# Fitting a nanobody to the helices of HPr

The site on HPr, a phosphocarrier protein from an unclassified Streptomyces, posed a problem of mixed chemistry. Its helices offered alanines and leucines interspersed with a histidine and acidic side chains, and a strand ran alongside. How could a 125-residue nanobody cover the nonpolar surface while accommodating the polar groups?

Target sequence: MPERHATVLCSQGLHARPAAAFARAAAETSHRITVRRTDGNPVSGSSTLMLMSLGLKEGEQVVLASDDETAGPALDHLAALLATELDGQ

Starting nanobody: QVQLVESGGGVVQPGRSLRLSCAASGSISNLFRMGWYRQAPGKQRELVASIFIFFRMINYADSVKGRFTISRDNSKNTMYLQMNSLKPEDTAVYYCYALNIIKLSPTTVKIEDYWGQGTQVTVSS

Backbone model:
């Protein structure tokens, strides 16, 4: 079960707009993606509302995972996405 | 290392069009994001448009939506910015930019950024 450890670098945390951008990106993969706090329960990475429920702030670490053994490249790119300002404007 | 080479800038009258190109070369197998920033005299560099390559997600600045279109030719590793209905306020140096993914370990990555030299776009009557 591949997983990646990522740090949220969005300066305002994973609020509505960046959560929606991440959820869209996760849904565009062909893989089932989950997101969790290091010691928390996983939520669907394609659900904006569930991502927001994690309450992730700048600097907090998350775990991205998939039950698809071919998901490594997708997880790399999703982890990279958290290291950018997803707000755009 | 990633090298970015811009072309297509120039001087045009308001209402006309320009197409910018950015050719990427080097270690480009793990590009995460490409896009265009611009900087007008006395102003901060601002995002114009970008593509998250793996996800095929596109973002535009509000000031250019409906007028500018970003696209990419994967076979040539070239990104384009079609700029229609140009206005004097679009006058700026336009920079191609790219973010590459670097694997730090089997479970972690970081982003490394690269910038082109810039191409001048001037819109005046």
């Amino acid at each position: 079960m591949p997983e990646r450890h990522a740090t949220v670098l969005c300066s305002q945390g994973l609020h509505a707009r960046p959560a929606a951008a991440f959820a869209r990106a996760a849904a565009e993969t062909s893989h089932r993606i989950t997101v969790r706090r290091t010691d928390g329960n996983p939520v669907s990475g394609s659900s904006t509302l569930m991502l927001m429920s994690l309450g992730l702030k700048e600097g907090e670490q998350v775990v991205l995972a998939s039950d698809d053994e071919t998901a490594g490249p997708a997880l790399d790119h999703l982890a990279a996405l958290l290291a950018t300002e997803l707000d755009g404007q | 290392q990633v090298q970015l080479v811009e072309s297509g800038g120039g001087v045009v009258q308001p209402g006309r069009s320009l197409r910018l190109s950015c050719a990427a070369s080097g270690s480009i197998s793990n590009l995460f994001r490409m896009g265009w920033y611009r900087q007008a005299p006395g102003k901060q560099r601002e995002l114009v448009a970008s593509i998250f390559i793996f996800f095929r997600m596109i973002n535009y600045a509000d000031s250019v939506k409906g007028r500018f279109t970003i696209s990419r030719d994967n076979s040539k590793n070239t990104m384009y910015l079609q700029m229609n209905s140009l206005k004097p306020e679009d006058t700026a140096v336009y920079y191609c930019y790219a973010l590459n993914i670097i694997k730090l370990s089997p479970t972690t990555v970081k982003i490394e950024d690269y910038w082109g030299q810039g191409t001048q776009v001037t819109v005046s009557s």

All structures and outcomes here came from a model's predictions, and none from experiment. Numbering runs sequentially along each chain, without an antibody scheme. Mutations were always in the nanobody, and each variant was compared with the parent sequence, the best design up to that point.

## N30L and P106Y

N30 in CDR1 grazed the target's H77, and P106 in CDR3 grazed its R4. With both replaced, predicted affinity decreased. L30 found no lasting contact and Y106 still only brushed R4, so the added bulk apparently bought nothing.

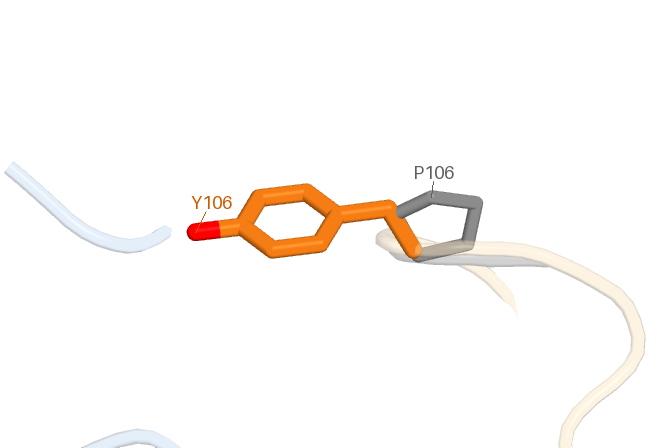
P106Y, with no target residue near enough to draw; close-ups show old side chains in gray, new ones in orange and target residues in blue. Only one of the repeated predictions is pictured each time, with dashes for its possible hydrogen bonds; only those that persist from model to model count as bonds in the text.

## F32K and T108Y

F32 in CDR1 lay against the target's H77, A80, L81 and T84, while T108 in CDR3 skimmed R4 and H5. Predicted binding was much weaker, and the model could not place the variant reliably. Putting a charge on a largely nonpolar patch was a plausible cause.

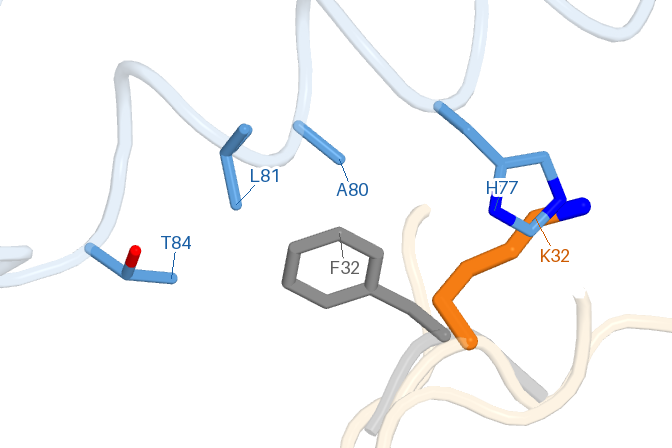
F32K, overlaid on the parent's pose, with target H77, A80, L81 and T84.

## L31F and I101V

L31 in CDR1 hardly reached the target's H77, whereas I101 in CDR3 rested on H77 and A80. Predicted affinity decreased sharply. F31 had no steady partner, V101 kept only A80, and the binder's F32 left T84. Valine, one carbon shorter, may have been too small to reach H77.

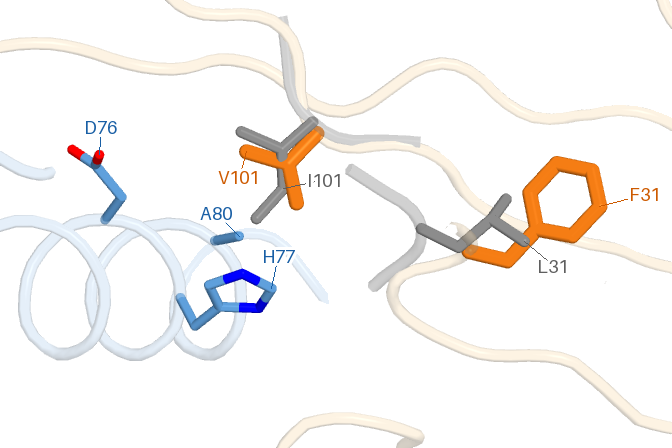
I101V and L31F with target D76, H77 and A80.

## P106L and I111P

P106 sat at the fringe of the target's R4, and I111 in CDR3 covered A80 and A83. The predicted effect was negative. L106 made a backbone hydrogen bond to R4, but P111 retained only A83, and F32 lost T84. Proline probably covered the alanine pair less well.

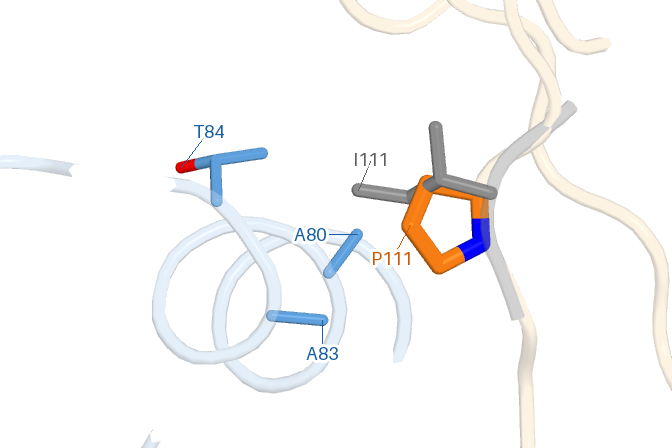
I111P with target A80, A83 and T84.

## F32L and V109K

F32 spanned four target residues, and V109 in CDR3 touched D76 and A79. These mutations were predicted to destabilize the complex greatly. L32 held only A80 and L81. K109 formed a salt bridge with D76, but the binder's K103 lost its own and moved away from R4, while T107 lost its backbone hydrogen bond to H5. The new lysine may simply have displaced the old one.

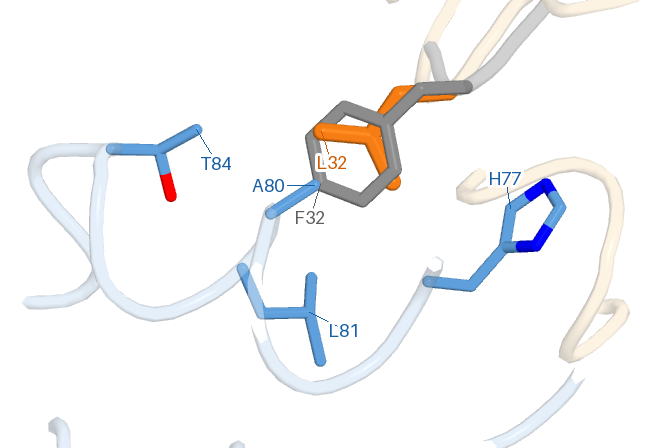
F32L with target H77, A80, L81 and T84.

## F55V and T107D

F55 in CDR2 nestled among the target's A25, T29, H77, L78 and L81, and T107 in CDR3 paired with H5, backbone to backbone. Predicted binding was weaker. D107 kept that pairing, added another hydrogen bond to H5 and leaned on R4. V55, however, reached only A25 and E28, and neighboring contacts shifted. Valine seemed too small to bridge the two helices.

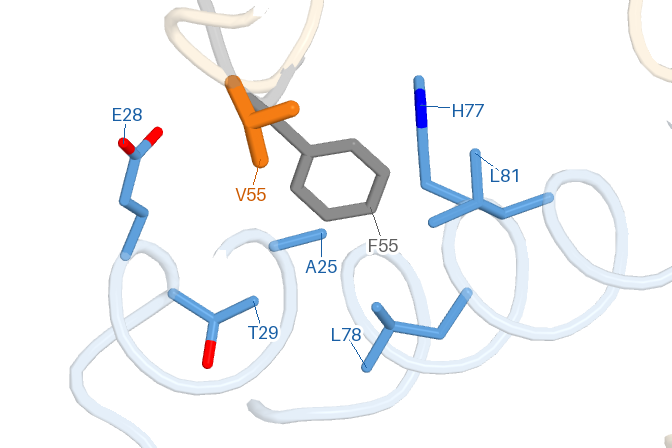
F55V with target A25, E28, T29, H77, L78 and L81.

## T108P and V109I

T108 lightly touched the target's R4 and H5, and V109 lay on D76 and A79. By the model, this variant was less likely to bind. P108 met A6 and I109 kept only A79, while the binder's M57 lost R24 and A25. T107's backbone bond to H5 also vanished, perhaps because the adjacent proline constrained the loop.

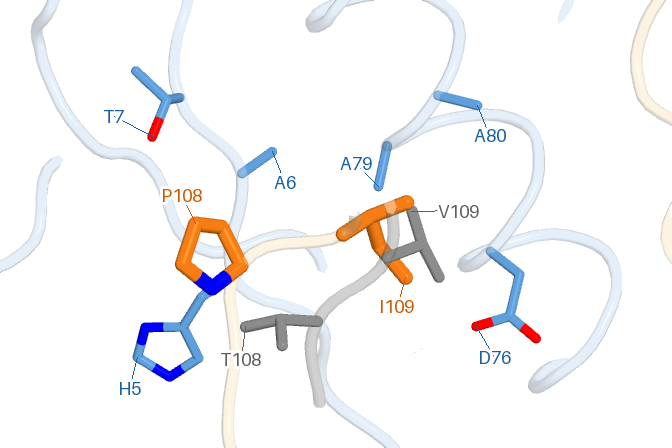
V109I and T108P with target H5, A6, T7, D76, A79 and A80.

## L31Y and F55L

L31 was marginal to the target's H77, while F55 contacted five residues across two helices. Predicted affinity decreased steeply, and no dependable complex emerged. Leucine may have lacked the broad face of phenylalanine, although Y31 could also have been responsible.

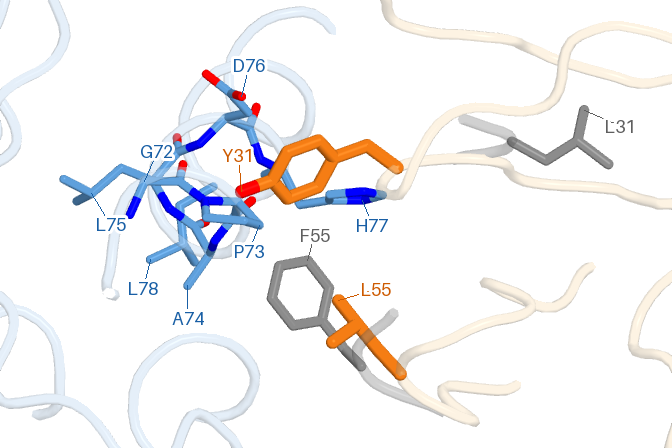
F55L and L31Y, overlaid on the parent's pose, near target P73, A74, D76, H77 and L78.

## F54T and F55H

F54 in CDR2 covered the target's P73, A74 and H77, beside F55 on its own patch. The predicted effect was strongly negative, leaving the binding geometry uncertain. Two smaller, more polar side chains presumably sacrificed much of the hydrophobic contact.

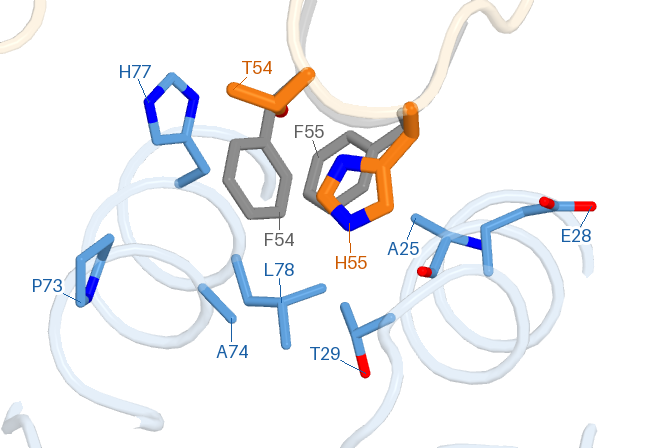
F55H and F54T, overlaid on the parent's pose, near target A25, T29, P73, A74, H77 and L78.

## I28T and L31I

In CDR1, I28 had no consistent target contact and L31 only brushed H77. Predicted binding was far weaker, with no trustworthy placement. The contacts did not explain this; these residues may have supported the loop's shape.

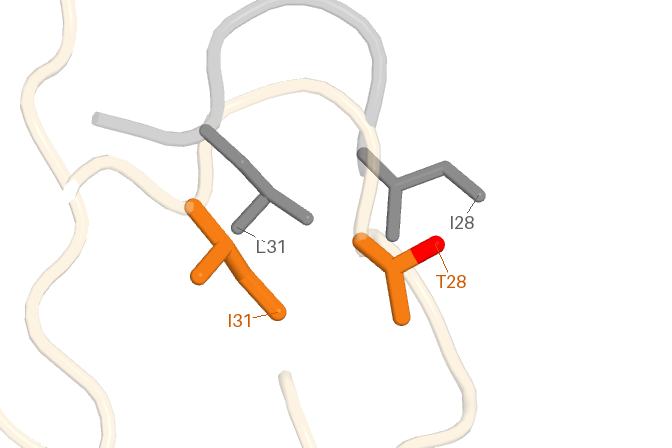
L31I and I28T, with no target residue near enough to draw.

## L31R and F55L

L31 again started at the edge of the target's H77, and F55 between the helices. This variant was much less likely to bind, by the model, and its orientation was unresolved. Leucine may again have filled F55's space poorly, but every variant altering L31 had also fared badly, so the blame could not be divided.

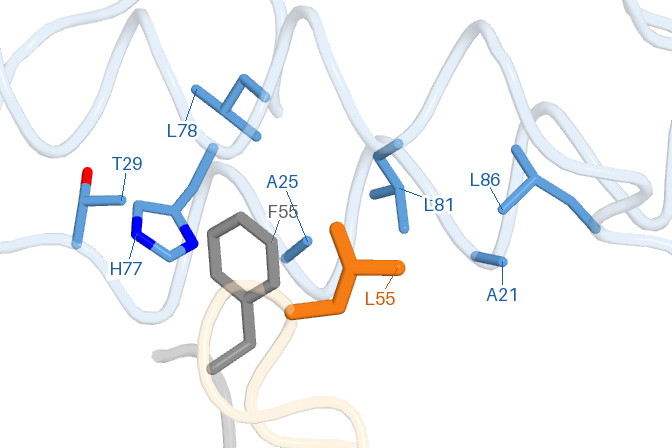
F55L, overlaid on the parent's pose, near target A25, T29, H77, L78 and L81.

## F52P and F55Y

F52 in CDR2 rested on the target's L81, which F55 also touched. The pair was predicted to destabilize the complex severely, and no convincing arrangement was found. Proline could have distorted CDR2, or tyrosine's hydroxyl could have suited the nonpolar patch poorly.

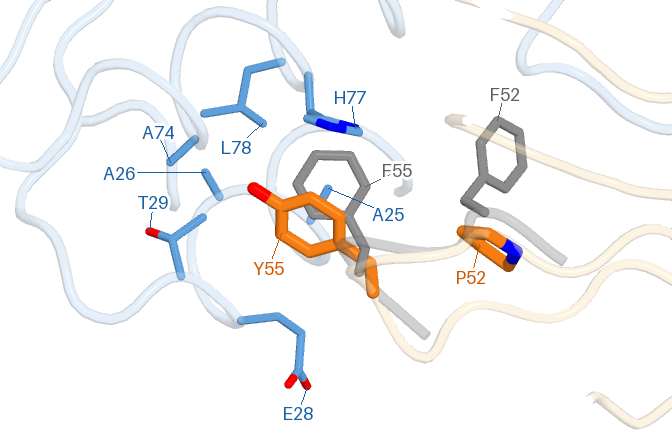
F55Y and F52P, overlaid on the parent's pose, near target A25, E28, T29, H77 and L78.

## F52Y and R56T

F52 contacted the target's L81, while R56 in CDR2 had no stable partner. Predicted affinity increased, and this variant became the parent sequence. Y52 stayed on L81, and T56 settled against E28, hydrogen bonding through both backbone and side chain. The binder's M57 gained L81 and lost A25, and F55 left T29. Threonine's short hydroxyl-bearing side chain plausibly suited the glutamate, though neither mutation was tested alone.

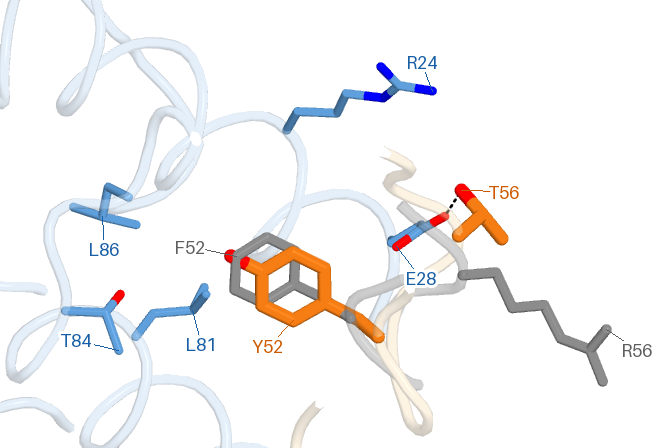
F52Y and R56T with target R24, E28, L81, T84 and L86.

## F32H and I111L

In the new parent, F32 lay on the target's H77, A80 and L81, and I111 on A80 and A83. Predicted binding was stronger, and both mutations were carried forward. H32 preserved the packing and added a hydrogen bond to H77, while L111 kept both alanines. The binder's I101 gained D76, and V109 lost A79. Unlike lysine or leucine, histidine retained a flat ring, which may explain its fit, though L111 could share the credit.

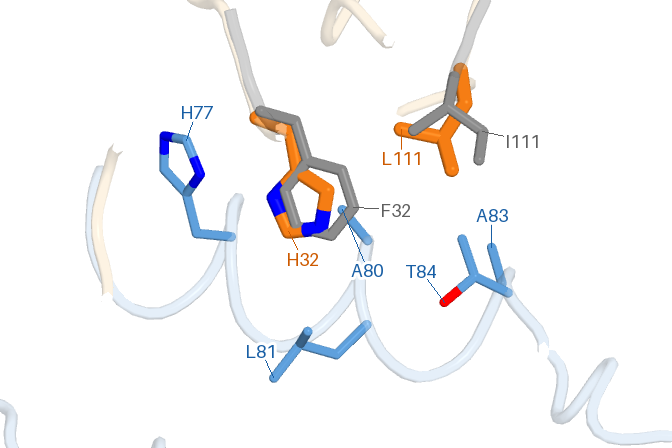
F32H and I111L with target H77, A80, L81, A83 and T84.

## F55R and I101Q

F55 now touched the target's A25, E28, H77, L78 and L81, and I101 touched D76, H77 and A80. Predicted affinity decreased drastically, and the model settled on no reliable complex. Despite the nearby acids, both positions probably needed nonpolar side chains.

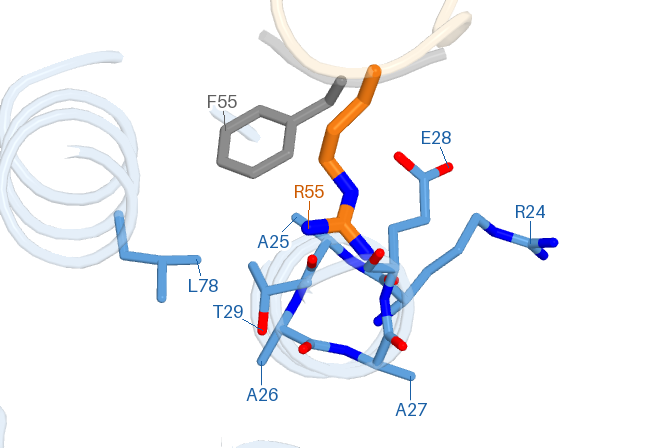
F55R, overlaid on the parent's pose, near target R24, A25, E28, T29 and L78.

## F54L and L111S

F54 sat on the target's P73, A74 and H77, and L111 on A80 and A83. The predicted effect was heavily negative, with no credible docking. Shrinking both side chains likely removed hydrophobic cover in two places at once.

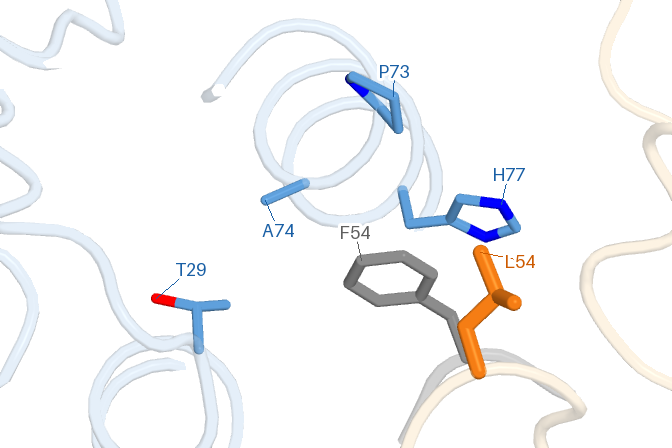
F54L, overlaid on the parent's pose, with target T29, P73, A74 and H77.

## The resulting nanobody

The best design carried F32H, F52Y, R56T and I111L. Its predicted binding was far stronger than the starting design's, and its interface was modelled with confidence.

Final sequence: QVQLVESGGGVVQPGRSLRLSCAASGSISNLHRMGWYRQAPGKQRELVASIYIFFTMINYADSVKGRFTISRDNSKNTMYLQMNSLKPEDTAVYYCYALNIIKLSPTTVKLEDYWGQGTQVTVSS

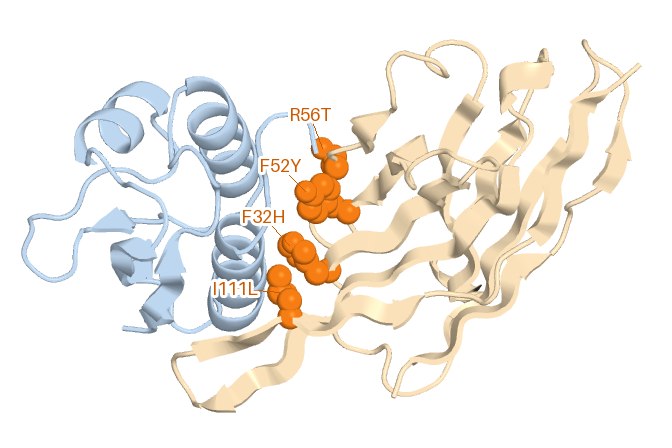
The final complex, with the target in pale blue, the binder in pale orange and the mutated side chains as orange spheres.

## What this target wants

The predictions favored a hydrophobic core around the target's H77, A80 and L81. On the binder, that meant phenylalanines at 54 and 55, a ring at 32, preferably histidine, an aromatic at 52, and isoleucine or leucine bulk at 101 and 111.

Around that core they favored well-placed polar contacts: binder T56 with target E28, K103 with D76, and the backbone of T107 with H5.

They disfavored variants that replaced F55, shrank the core side chains or gave them a charge, introduced proline into the loops, added a competing lysine at 109, or altered L31. Because mutations always came in pairs, each single-position preference remained an inference.